# Fitting a Minibinder to a DUF6915 Domain-Containing Protein

A tryptophan offers its broad indole ring from a helix of the target, a DUF6915 domain-containing protein, amid a mix of nonpolar and charged side chains. Facing it is a 65-residue minibinder. Every structure, gain and loss described here is computed rather than measured.

Target sequence: MTPWKHSESSVQKWGGEPEDYIEIHQWLDETKQYTGDWRHRAMRHHSAGVEWGIKKFGHAIVSSNGRKVPVKMILERHITEDCGFVPTPQDWLNTMTVQPWMLKVQKKSIEMKLVVE

Starting binder: SPETREEFDRALAFAREAAARGMTVSEAIAEIKREARNGREFILLSIVAVGYYDGLEPNLQMILN

A model of the two together, with the target as the first chain:
Amino acid sequence: MTPWKHSESSVQKWGGEPEDYIEIHQWLDETKQYTGDWRHRAMRHHSAGVEWGIKKFGHAIVSSNGRKVPVKMILERHITEDCGFVPTPQDWLNTMTVQPWMLKVQKKSIEMKLVVE
Amino acid sequence: SPETREEFDRALAFAREAAARGMTVSEAIAEIKREARNGREFILLSIVAVGYYDGLEPNLQMILN
Repeated sequence: MTPWKHSESSVQKWGGEPEDYIEIHQWLDETKQYTGDWRHRAMRHHSAGVEWGIKKFGHAIVSSNGRKVPVKMILERHITEDCGFVPTPQDWLNTMTVQPWMLKVQKKSIEMKLVVE
Repeated sequence: SPETREEFDRALAFAREAAARGMTVSEAIAEIKREARNGREFILLSIVAVGYYDGLEPNLQMILN
């Protein structure tokens, strides 16, 4: 999903406008510019990245509909949409085989072969 | 484990040296892409570099948990 599509998903969950959420979703996905592929998610799509995002954005935002939304929930929803769950950094580090959650898991078979660089 | 701790310490040293040389995070990741010998090394170096450049050095220890 793109950062904008994640923002639309946030609006469906908590209301307001996509612009209320886009900065958080862009931050999670900005690492894509470094690798150009799914490997970028290893950098921030994990439980440590959730804590780092809370330090960057604070504990909550107020959406344009007046709702106080926990930043933890926004971050975890994004990562879950991409990976199917919130991995730990160790989940990323200890896997030598490409797992479905490293890719957009909803559209890929778990038998995808690993290309290790 | 002691080995994971050593890998982490080396990754942190790399990030500190890259920053001290005036490299951007993008340049640091490009060097990691060239130097990493396997997927694990790429992942660890990259997680630490991104966290370091974001000013999160005190919080990087959580990677070991």

That tryptophan, target W52, initially meets binder I47, L56, L60 and I63. Binder helix 2 covers target Y34, while helix 3 runs from target L93 to R44. Each design is compared with the baseline, the best binder up to that point.

## I63V

In the prediction, the I63V mutant looks like an improvement, and it becomes the baseline. One carbon shorter, this helix 4 residue keeps target W52 and its backbone hydrogen bond to Q90 but releases P89. Binder R40 and I47 also lose target N94 and W52, respectively. These losses do not explain the gain.

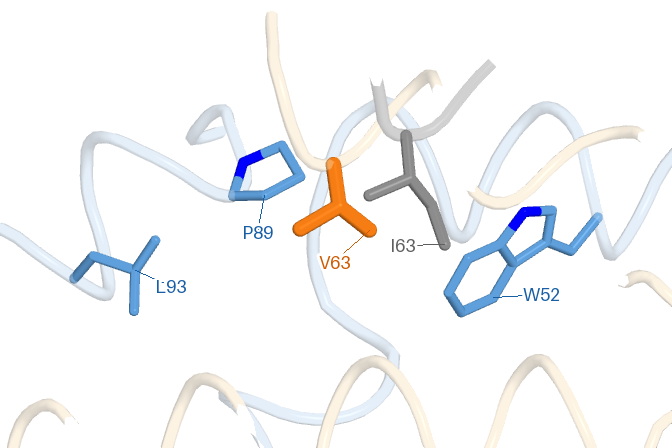
I63V beside target W52, P89 and L93, with the old side chain gray, the new one orange and target residues blue. These views use one predicted model apiece and draw its polar contacts as dashes; only those that persist from model to model count as bonds in the text.

## M62Q

The M62Q variant underperforms the baseline in predicted binding and is set aside. In helix 4, methionine lies against target A48 and E51. Glutamine keeps E51 and hydrogen-bonds to W52 but leaves A48, and the new bond may not repay the lost nonpolar contact.

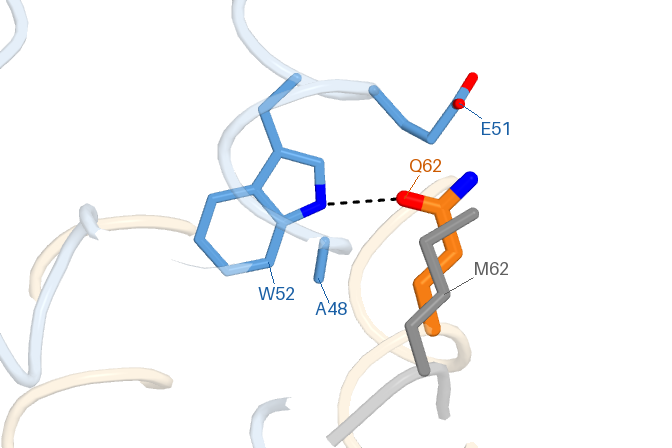
M62Q with target A48, E51 and W52.

## G51A+L56A

Against the baseline, G51A+L56A is predicted to make a poorer binder. A51 in helix 3 gains contact with target W52, but the shortened loop residue 56 no longer reaches target K55. Binder N59 and L60 lose contacts too. The loop may need a longer side chain, and the pair is discarded.

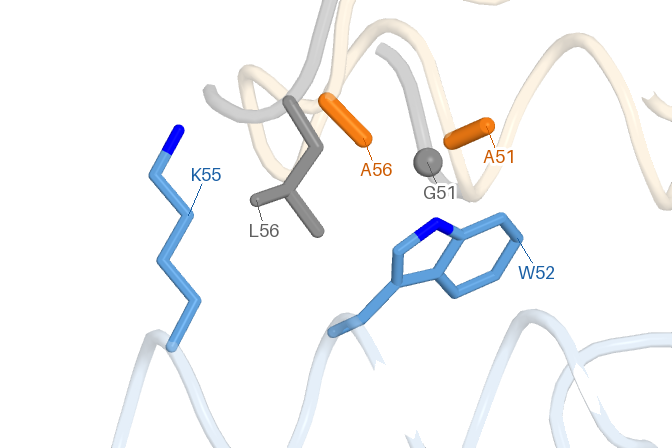
G51A+L56A with target W52 and K55.

## V25A+V50I

For V25A+V50I, the computed verdict is much weaker binding, so both valines stay. Alanine in helix 2 nearly loses target Y34, while isoleucine in helix 3 adds Y34 to that position's contacts with target M43 and R44. Either a gap at 25 or crowding at 50 could be responsible.

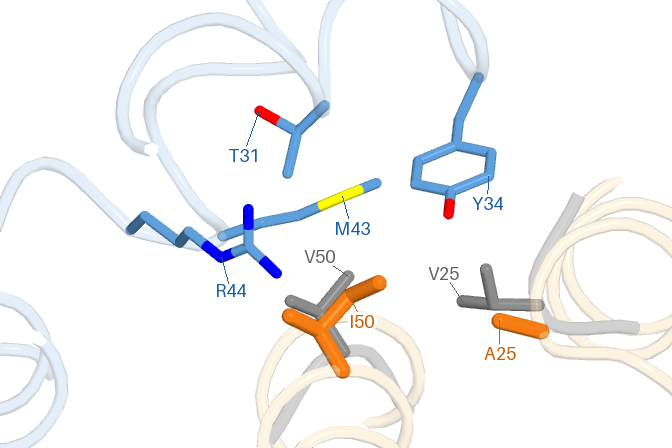
V25A+V50I with target T31, Y34, M43 and R44.

## N59Q+L64I

Predicted binding, given N59Q+L64I, drops, and the baseline stands. Loop residue 59 rests against target K55 as asparagine but only grazes it as glutamine. Position 64 in helix 4 stays marginal to target Q90. The binder also shifts on the target, which obscures the cause.

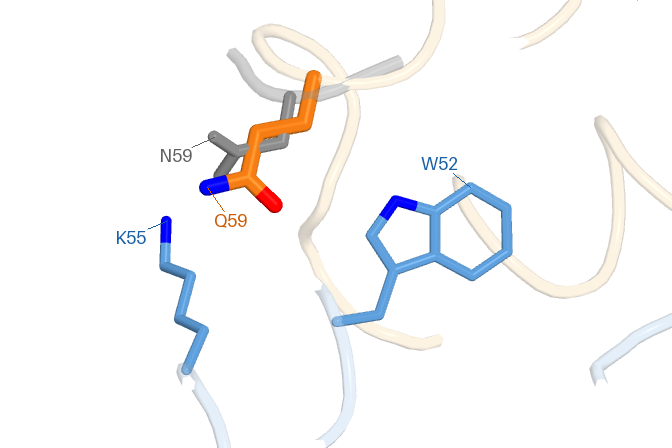
N59Q with target W52 and K55.

## L56M+M62Q

After L56M+M62Q, the binder is expected to hold the target more tightly than the baseline does, and both mutations are kept. M56 retains target W52 and K55 and extends to K56. Q62 gives up target A48 and hydrogen-bonds to E51 and W52. Nearby, binder P58 replaces L60 against the tryptophan, and V63 loses its backbone hydrogen bond.

Because M62Q alone loses to the same baseline, L56M makes the difference, perhaps through methionine's flexible reach. Whether it needs Q62 is untested.

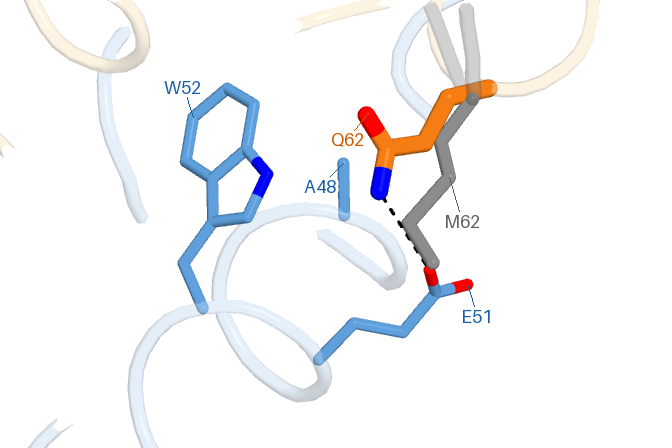
M62Q beside target A48, E51 and W52.

## V25P+E57N

As modelled, the V25P+E57N mutant looks like a step backward and is dropped. Proline still meets target Y34, and loop position 57 has no lasting target contact in either form. However, binder S26 loses target Y34, and binder P58 loses target W52. Proline's rigidity or the missing charge may disturb these neighbors.

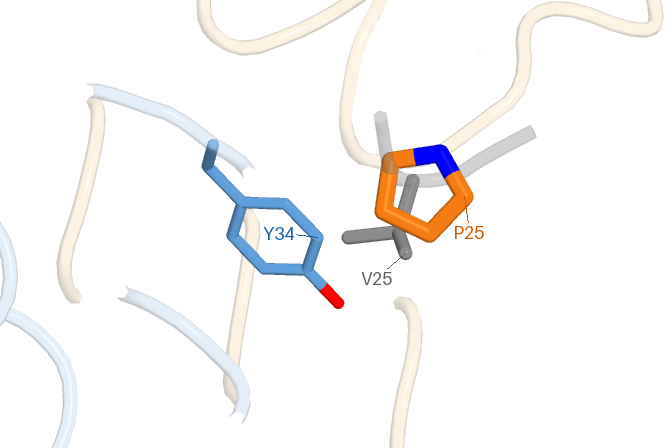
V25P with target Y34.

## K33Q+G51A+N59T

The K33Q+G51A+N59T variant outperforms the baseline in predicted binding and replaces it. Q33 removes a positive charge from helix 2 near target R39, plausibly easing repulsion. A51 sets a methyl group against target W52, which glycine hardly reaches, and binder I47 and V63 regain that ring. Residue 59 stays out of steady contact. No single mutation can be given the credit.

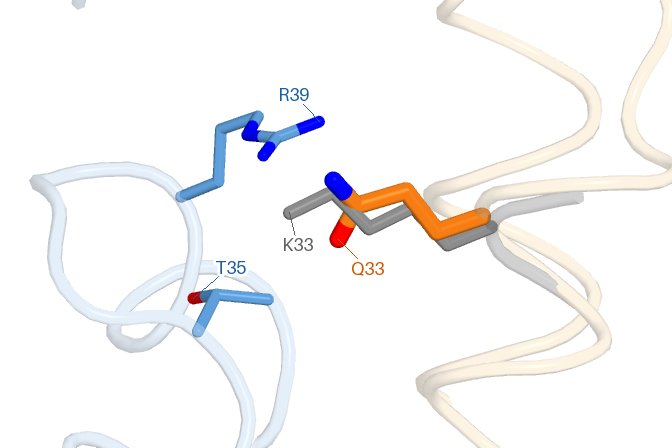
K33Q with target T35 and R39.

## S26E+R40M

Relative to the baseline, S26E+R40M is predicted to leave a far poorer binder, and neither mutation is kept. E26 in helix 2 maintains contact with target Y34. In helix 3, arginine leans on target L93, whereas methionine only skims L93 and M96. The binder changes position, possibly because of that lost support or the more negative charge.

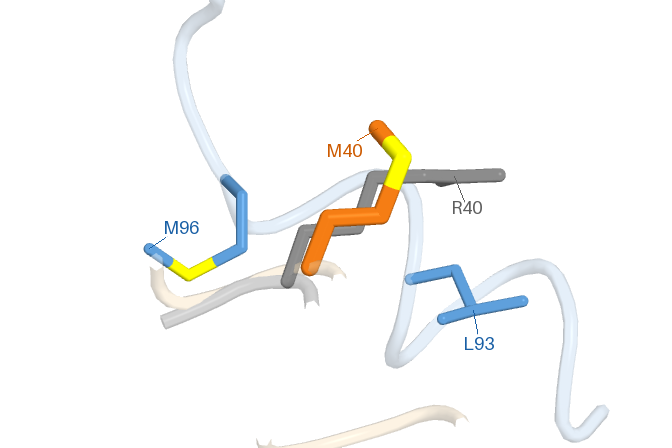
R40M with target L93 and M96, the old binder laid onto the new pose.

## G39I+I43L+A51M

For G39I+I43L+A51M, all in helix 3, the prediction is much worse binding, so the baseline holds. I39 gains target W38 and R39, and M51 stays against target W52. But where I43 nestles among target A42, W92, L93 and M96, leucine makes only glancing contact. Its different branching may fit poorly, although the added bulk at 39 or 51 could also displace the helix.

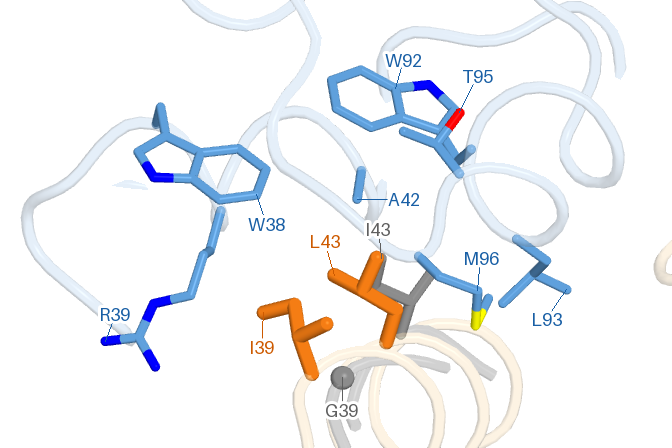
G39I and I43L with target W38, R39, A42, W92, L93 and M96.

## D54V

Computed binding, given D54V, falls steeply, and the mutation is rejected. The helix 3 aspartate forms a salt bridge with target R44, despite lying near the like-charged E30. With valine, the binder cannot be placed reliably, so its new contacts are unknown. Loss of the charge pair is a likely cause.

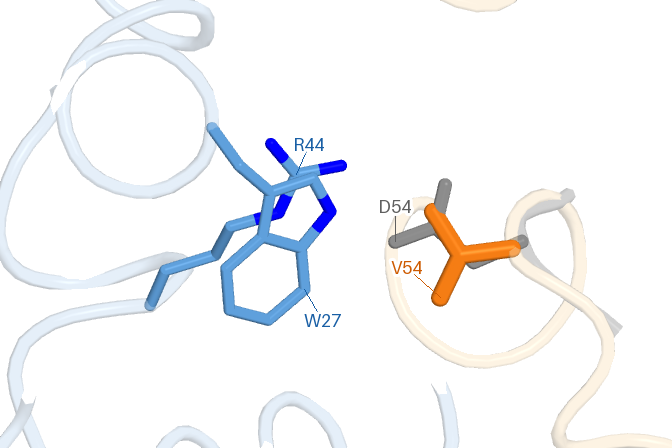
D54V laid onto the earlier design's pose, with target W27 and R44.

## A51V+D54N+M56R

After A51V+D54N+M56R, the binder is expected to hold on far more loosely than the baseline, which is retained. No trustworthy arrangement of the complex emerges. Chemically, the mutations add bulk beside target W52, neutralize the partner of target R44, and bring positive charge toward target K55 and K56. Any of these could hurt.

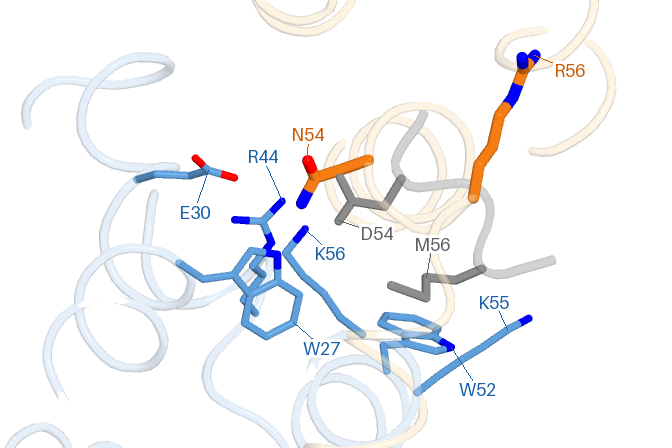
D54N and M56R laid onto the earlier design's pose, with target W27, E30, R44, W52, K55 and K56.

## I29V+I47L

The I29V+I47L mutant looks like a setback in the prediction, so both isoleucines remain. V29 in helix 2 keeps target Y34 but falls short of M43. L47 in helix 3 keeps target H46 and W52 but loses A42. Even conservative mutations appear to loosen this nonpolar fit.

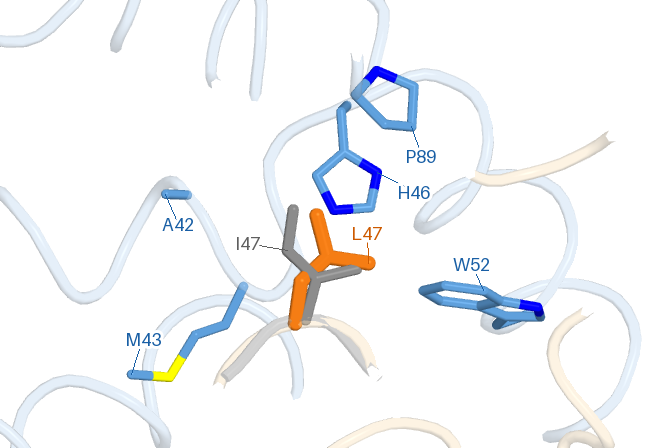
I47L with target A42, M43, H46, W52 and P89.

## D54N

The D54N variant greatly underperforms the baseline in predicted binding and is not adopted. Asparagine hydrogen-bonds to target W27, but the salt bridge to target R44 disappears, as does binder V50's contact with that arginine. Since asparagine nearly matches aspartate in size, this result and D54V together suggest that the negative charge is what matters.

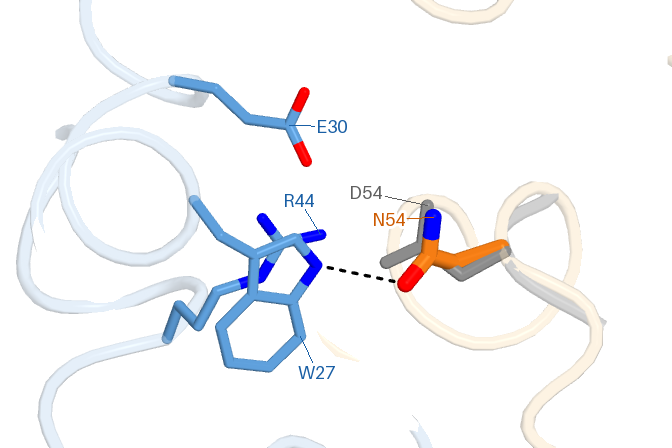
D54N with target W27, E30 and R44, the old binder laid onto the new pose.

## Q33K+A51G+M56L

Against the baseline, Q33K+A51G+M56L is predicted to give a much poorer binder, and these reversions are discarded. Lysine again puts positive charge near target R39. Leucine still meets target W52 and K55, but glycine all but leaves the tryptophan, and binder V63 loses it. This supports the earlier gains without separating their causes.

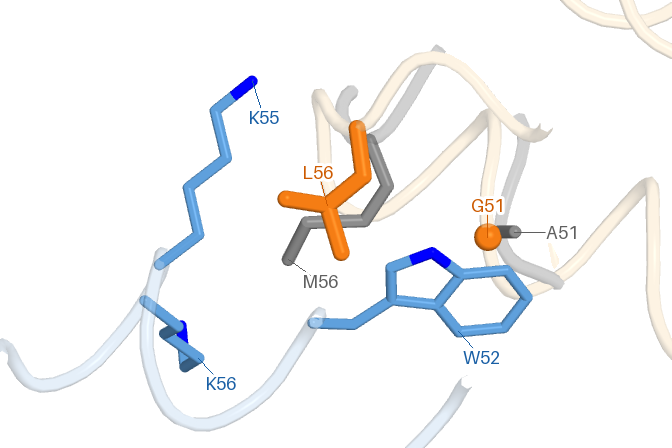
A51G and M56L with target W52, K55 and K56.

## R40E+L44K

With R40E+L44K, the computed result is far weaker binding, and the baseline is unchanged. E40 only brushes target L93, where arginine rests against it, and residue 44 in helix 3 remains at that leucine's fringe. Binder I43 and I47 lose target W92 and H46, respectively, suggesting that the new charges unsettle the helix along this nonpolar patch.

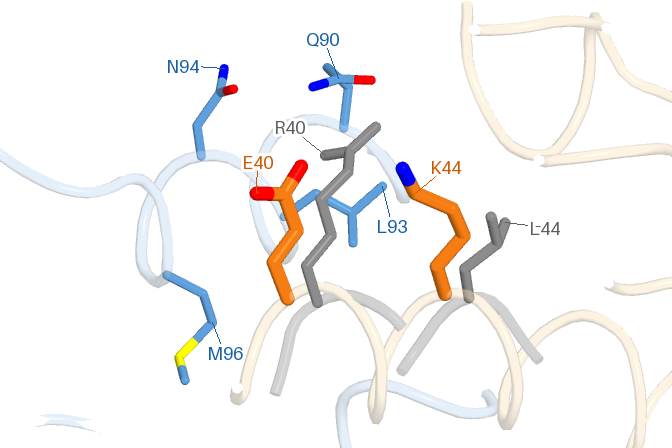
R40E+L44K with target Q90, L93, N94 and M96.

## The resulting binder

The best design overall carries K33Q+G51A+L56M+N59T+M62Q+I63V. It is predicted to bind far better than the starting binder, with a confidently modelled interface.

Final sequence: SPETREEFDRALAFAREAAARGMTVSEAIAEIQREARNGREFILLSIVAVAYYDGMEPTLQQVLN

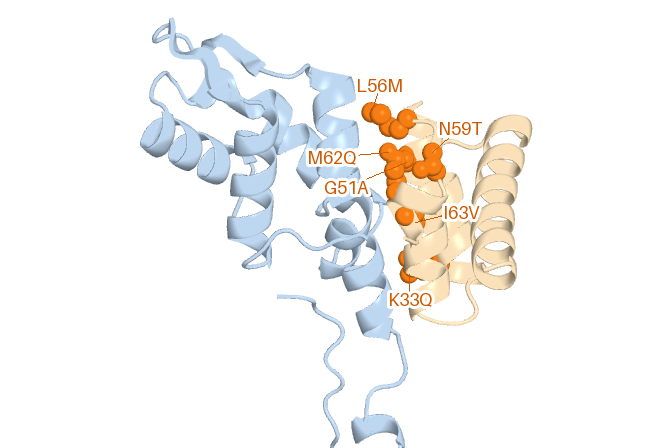
The final complex, with the target pale blue, the binder pale orange and side chains that differ from the start as orange spheres.

## What the target asks of a binder

The predictions favor a closely fitted nonpolar surface anchored by a salt bridge. The clearest preference is for binder D54 opposite target R44, since both neutral replacements fare far worse on their own.

Evidence for the nonpolar fit comes mostly from combined mutations. It favors keeping binder I43 against target A42, W92, L93 and M96, with binder R40 alongside and I47 reaching target A42, H46 and W52. Binder V25, I29 and V50 cover the patch formed by target Y34 and M43. Around target W52, the favored binder residues are a small A51, a long, uncharged M56 and a compact V63, with the hydrogen-bonding Q62 succeeding only in the company of M56. Near target R39, neutral Q33 appears preferable to lysine.

The predictions argue against neutralizing binder position 54, placing positive charges opposite the target's basic residues, shortening 25, 29 or 56, and assuming that leucine can stand in for isoleucine at 43 or 47.